Interviewer: A protein surface that mixes strands, loops and helices offers both greasy patches and polar groups, and any polar group that a binder takes out of water needs a new partner. That is the problem posed by this site on an RBBP9/YdeN family alpha/beta hydrolase from Acinetobacter.

The target sequence is: MDKHTFFVAHSLGCITLLDYLAQSKFQQIGGVVCVSGFSERLKALPQLDGYILATKKDFSFKNKILHGQMFISDHDQYVPKELSLTLAQELNFAYTVIPNAGHFLASDGYIEFPQLLDWLRNATEAHD

The starting nanobody is: QVQLVESGGGLVQPGRSLRLSCAASGYSIRLALMAWYRQAPGKQRELVASINNDGSTDYADSVKGRFTISRDNGKNTVYLQMNSLKPEDTAVYYCNVPNPNYWGQGTQVTVSS

How do they meet?

Designer: All structures and binding effects here are predicted rather than measured. Numbering runs sequentially along each chain, not by an antibody scheme. The binder's CDR1 loop lies against target His67 and the helix bearing Trp119. CDR2 meets the target strand residues Gln69, Ala94 and Tyr95, while CDR3 sits by target Lys62, Leu66 and Asn92.

Interviewer: What does Y102K do in CDR3?

Designer: The predicted effect is neutral. Binder Tyr102 only grazes target Leu66, and lysine finds no lasting partner. Binder Asn99 loses its hydrogen bond to the backbone of target Leu91, at no evident cost. The starting design stays.

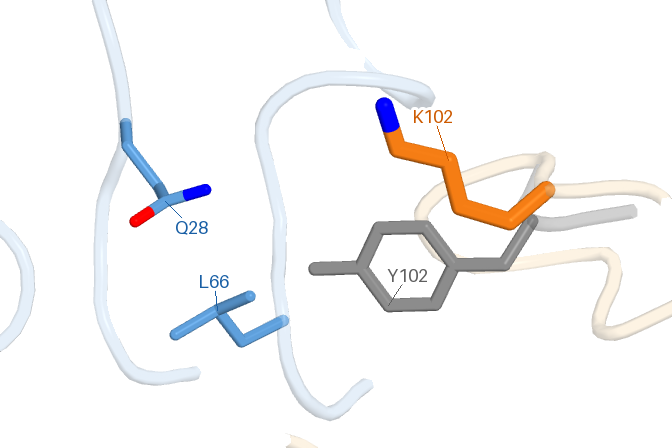
Y102K near target Gln28 and Leu66, with the old side chain gray, the new one orange and target residues blue. The close-ups each come from a single predicted structure, whose polar contacts are dashed; the description keeps to bonds found in a majority of the models.

Interviewer: And P98Y, in the same loop?

Designer: It is predicted to destabilize the complex greatly. Binder Pro98 rests against target Asn92, whereas the mutant has no reliable binding position. The aromatic ring may be too large, or the loop may need proline's rigidity.

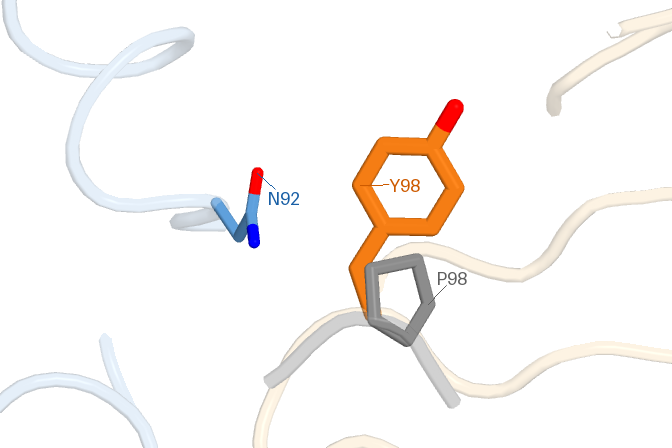
P98Y beside target Asn92.

Interviewer: What about N52F in CDR2?

Designer: This mutant is expected to be a much weaker binder. Binder Asn52 lies against target Tyr95 and hydrogen-bonds to its backbone. Phenylalanine's side chain cannot make that bond, which may be why the mutant cannot be placed with confidence.

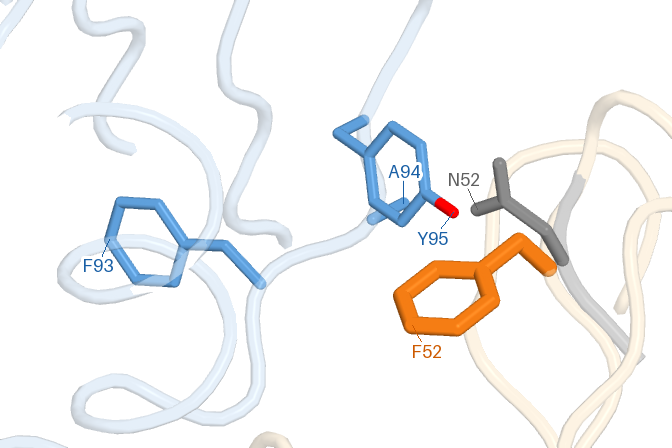
N52F with target Phe93, Ala94 and Tyr95.

Interviewer: How does nearby D54N fare?

Designer: Predicted binding is about unchanged, so aspartate stays. Binder Asp54 brushes target Tyr95, and asparagine is similarly peripheral to target Tyr95 and Thr96. The backbone of binder Pro98 gains a hydrogen bond to target Asn92, without a net benefit. The charge here seems to matter little.

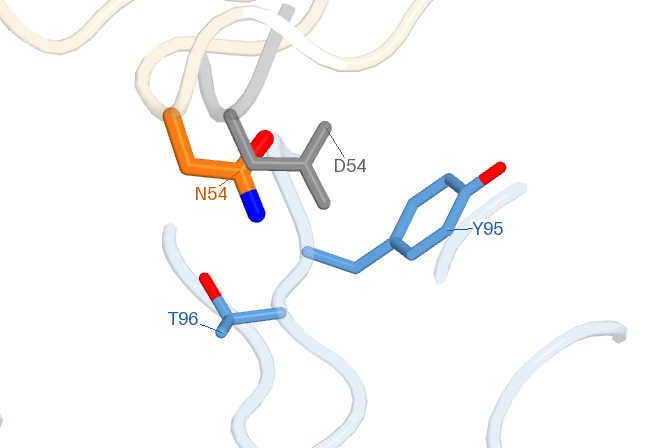
D54N alongside target Tyr95 and Thr96.

Interviewer: What happens with A32N in CDR1?

Designer: It is predicted to stabilize the complex, and this becomes the best design so far. Binder Ala32 hardly reaches target Ala94, but asparagine hydrogen-bonds to target His67 and the backbone of Leu66. An amide can both donate and accept, which probably suits these partners. Binder Asn99 also trades its bond to the target backbone at Leu91 for bonds at Ile65 and Gly68, so the benefit may extend beyond CDR1.

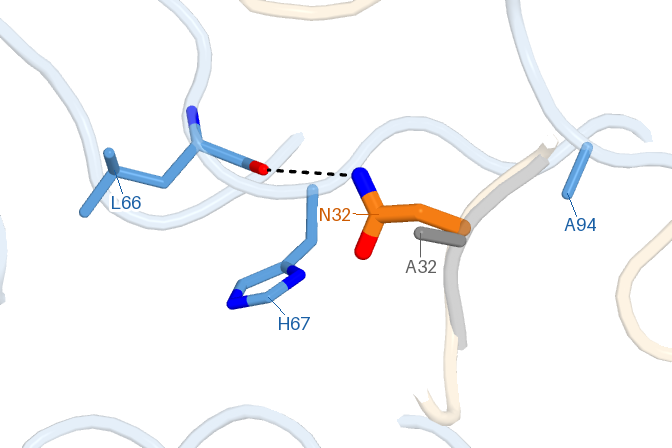
A32N among target Leu66, His67 and Ala94.

Interviewer: With that in place, what does P98L do?

Designer: It is expected to hurt. Like proline, leucine touches target Asn92, and it adds a hydrogen bond to that residue through its own backbone. However, binder Asn99 loses its bonds to target Ile65 and Gly68. Proline restricts the backbone and may thereby aim its neighbor, so a local gain can cost more next door.

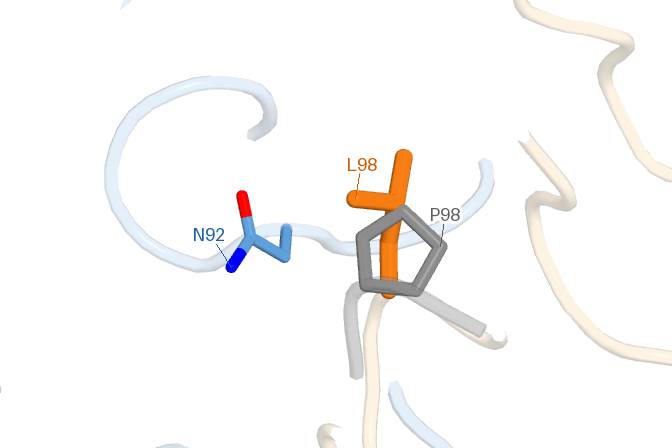
P98L next to target Asn92.

Interviewer: And N99L?

Designer: The predicted effect is strongly negative. Binder Asn99 hydrogen-bonds to the target backbone at Lys62, Ile65 and Gly68, and leans on target Asn92 and Phe93. With leucine, no dependable arrangement emerges. The side chains are similar in size, which points to the lost amide as the likely cause.

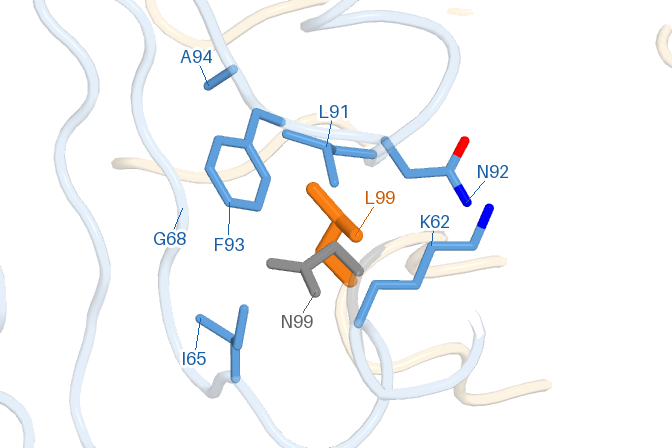
N99L laid onto the earlier design's pose, with target residues including Lys62, Ile65 and Gly68.

Interviewer: What about N99Q?

Designer: This mutant is expected to be a stronger binder and is now the best design so far. Glutamine keeps the bonds to the backbone of target Lys62, Ile65 and Gly68, still touches target Asn92 and Phe93, and also nestles against Ile65. Its extra methylene plausibly fills the space better while preserving the amide. Binder Pro100 loses contact with target Leu66, apparently an affordable loss.

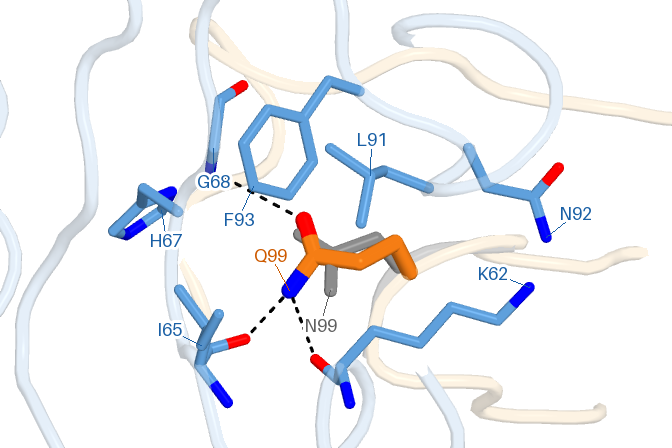
N99Q with target residues including Lys62, Ile65, Gly68 and Phe93.

Interviewer: Back in CDR1, how does N32S compare?

Designer: It is predicted to destabilize the complex. In the best design so far, binder Asn32 hydrogen-bonds to target His67, while serine only skims target His67 and Ala94. Serine is polar too, but probably too short to make the bond.

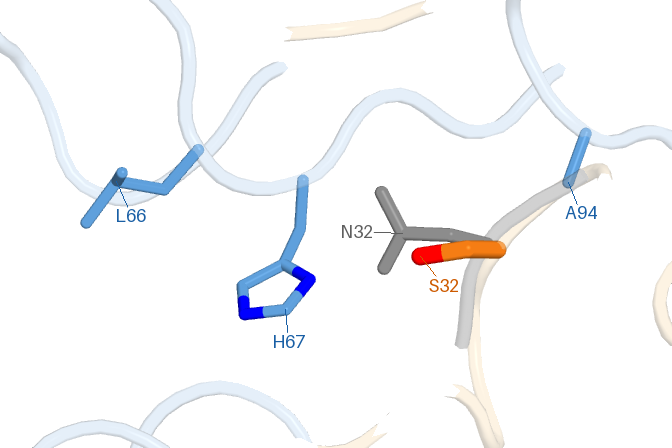
N32S near target Leu66, His67 and Ala94.

Interviewer: What does S28R do?

Designer: It is expected to make little difference, and serine stays. Binder Ser28 sits at the fringe of target His67 and Ala126. Arginine makes firmer contact with that helical alanine, but ordering a long, flexible side chain may offset the gain.

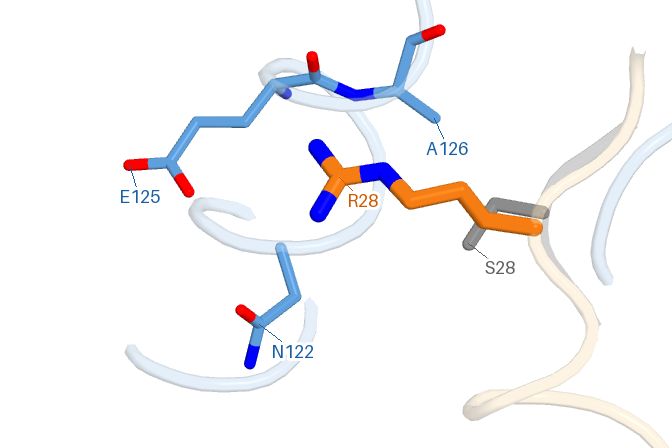
S28R beside target Asn122, Glu125 and Ala126.

Interviewer: And P100Y in CDR3?

Designer: It is expected to hurt badly. Binder Pro100 lies against target Asn63; tyrosine instead contacts target Leu66 and hydrogen-bonds to target Gln28. The backbone of binder Pro98 gains a bond to target Asn92, while binder Gln99 loses its bond to target Ile65 and its contact with Asn92. These exchanges do not clearly explain so large a penalty, though the ring's bulk may strain the loop.

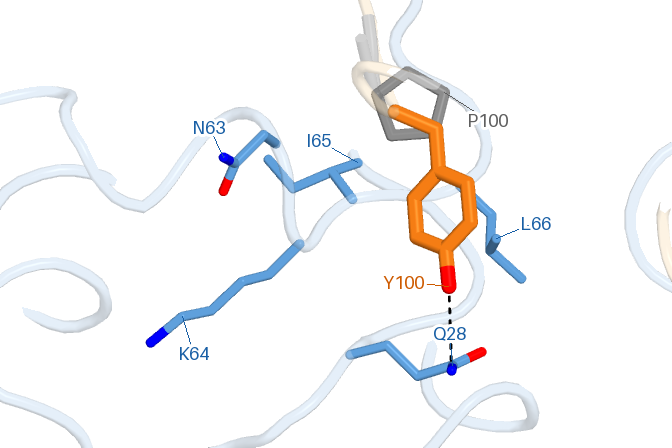
P100Y with target residues including Gln28, Asn63 and Leu66.

Interviewer: How does N32E turn out?

Designer: The prediction is for a far weaker binder. Where binder Asn32 bonds to target His67, glutamate leaves the whole binding geometry uncertain. It is longer, charged and unable to donate a side-chain hydrogen bond, and any of these differences could be responsible.

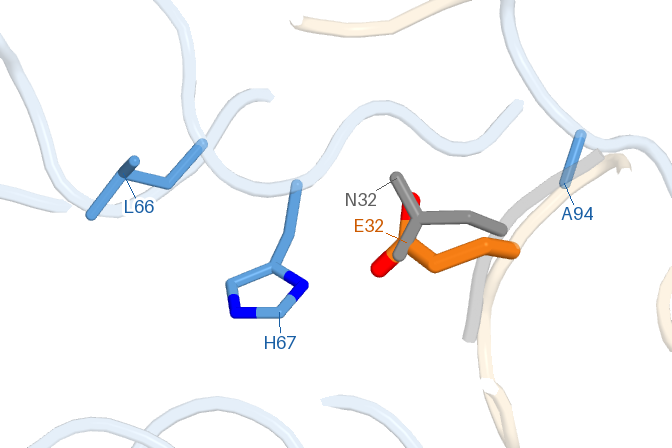
N32E alongside target Leu66, His67 and Ala94.

Interviewer: What about P98H?

Designer: The predicted effect is negative, and large. Binder Pro98 sits against target Asn92, but the histidine mutant has no trustworthy fit. Since tyrosine and leucine also fare worse, this position seems to prefer proline's compact, constrained shape, with aromatic rings least welcome.

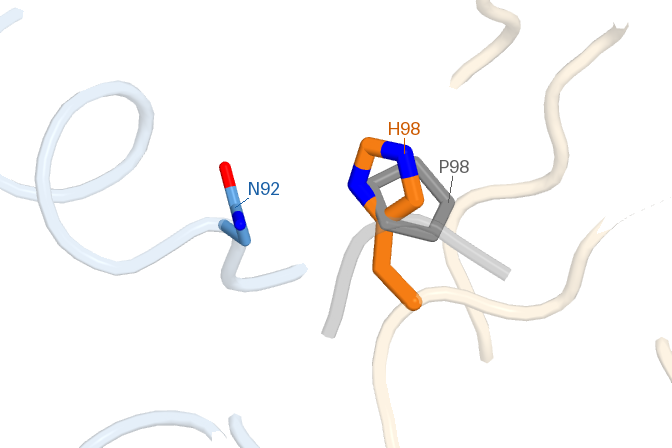
P98H near target Asn92.

Interviewer: And N53F in CDR2?

Designer: It is predicted to destabilize the complex severely. Binder Asn53 hydrogen-bonds to target Gln69 and touches target Ala94; with phenylalanine, the nanobody's placement is unresolved. As at binder position 52, a large nonpolar ring seems a poor substitute for a small amide facing these strands.

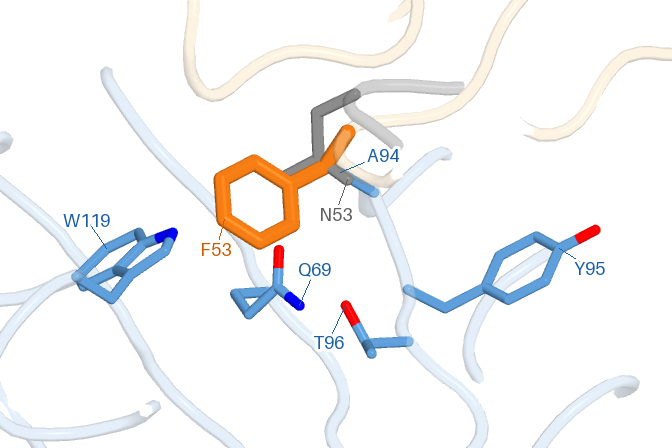
N53F with target residues including Gln69, Ala94 and Trp119.

Interviewer: What does P100T do?

Designer: It is expected to help, giving a new best design so far. Proline's contact with target Asn63 gives way to threonine's with target Leu66, which binder Tyr27 now also presses against. The backbone of binder Pro98 bonds to target Asn92. Binder Gln99 shifts a hydrogen bond from the backbone of target Ile65 to that of Leu91 and loses contact with Asn92. Several of these changes also accompany P100Y, so the difference may lie in threonine's smaller size, the replacement bond or the closer fit around Leu66.

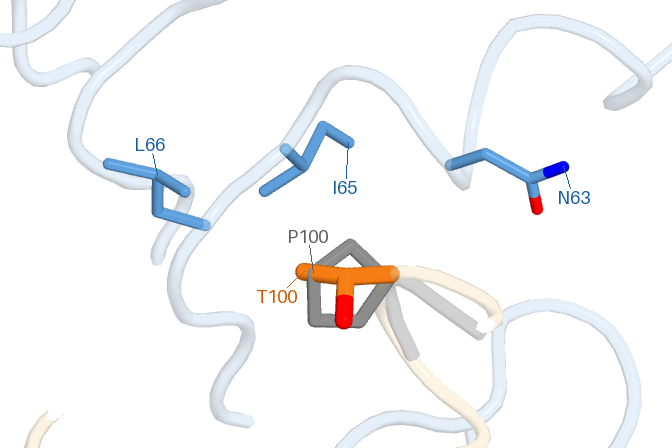
P100T among target Asn63, Ile65 and Leu66.

Interviewer: From there, what about T100V?

Designer: The predicted effect is neutral, and threonine is retained. Valine has nearly the same branched shape and likewise rests on target Leu66. It lacks the hydroxyl, suggesting that shape matters more here than side-chain hydrogen bonding.

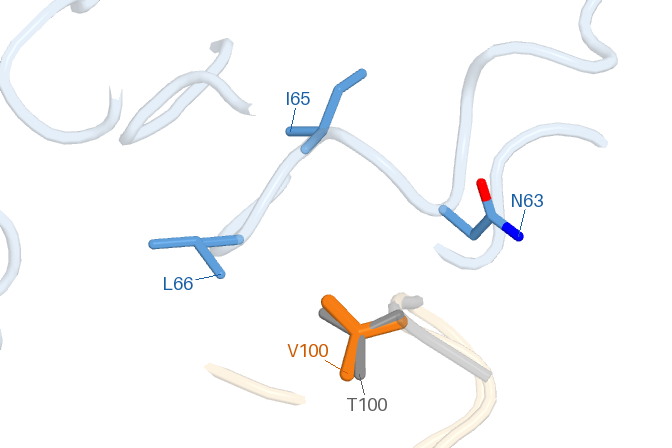
T100V beside target Asn63, Ile65 and Leu66.

Interviewer: And S28T?

Designer: It is expected neither to help nor to hurt, so serine remains. Binder Ser28 now sits against target Ala126, while threonine only brushes target His67 and Ala126. Together with S28R, this suggests that contact here contributes little.

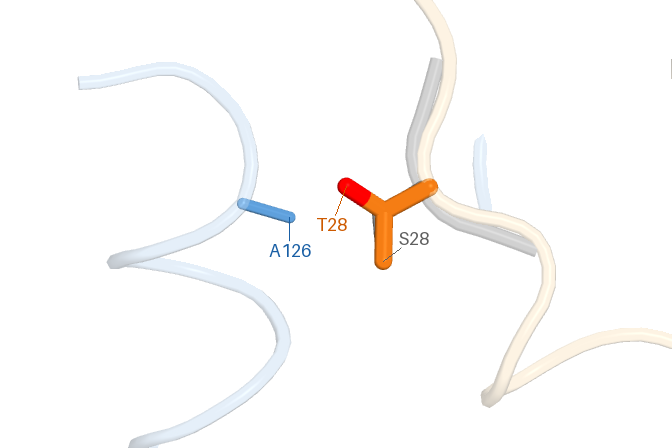
S28T next to target Ala126.

Interviewer: Which design is best overall?

Designer: The one carrying A32N/N99Q/P100T. It is expected to be a much stronger binder than the starting nanobody, and its interface is predicted with confidence.

Its sequence is: QVQLVESGGGLVQPGRSLRLSCAASGYSIRLNLMAWYRQAPGKQRELVASINNDGSTDYADSVKGRFTISRDNGKNTVYLQMNSLKPEDTAVYYCNVPQTNYWGQGTQVTVSS

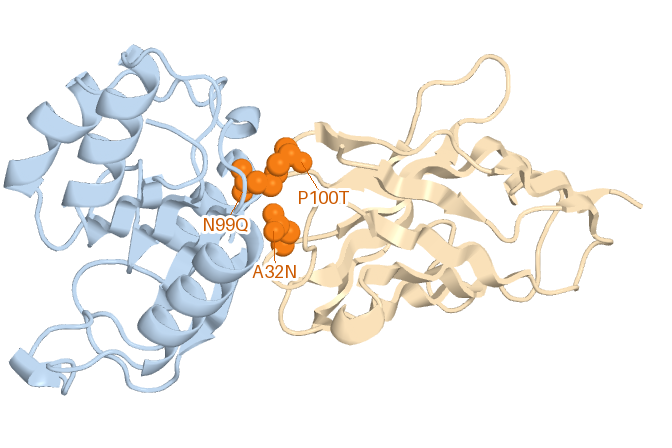
The whole final complex, with the target pale blue, the binder pale orange and the A32N/N99Q/P100T side chains as orange spheres.

Interviewer: So what does this target want from a binder?

Designer: The predictions favor neutral amides long enough to reach its polar groups, especially its backbone. Binder Gln99 bonds to the backbone of target Lys62, Gly68 and Leu91, and binder Asn32 to target His67 and the backbone of Leu66. In CDR2, Asn52 pairs with the backbone of target Tyr95, and Asn53 with target Gln69.

Around these, the predictions favor proline at binder position 98 and a small branched residue, threonine or valine, at 100. Binder Tyr27 covers target Leu66 and His67, and binder Leu31 lies against the target helix around Trp119, though no mutant tests either. Binder positions 28, 54 and 102 tolerate the changes tried.

The predictions argue against aromatic rings at binder positions 52, 53, 98 and 100, leucine at 98 or 99, and serine or glutamate at 32.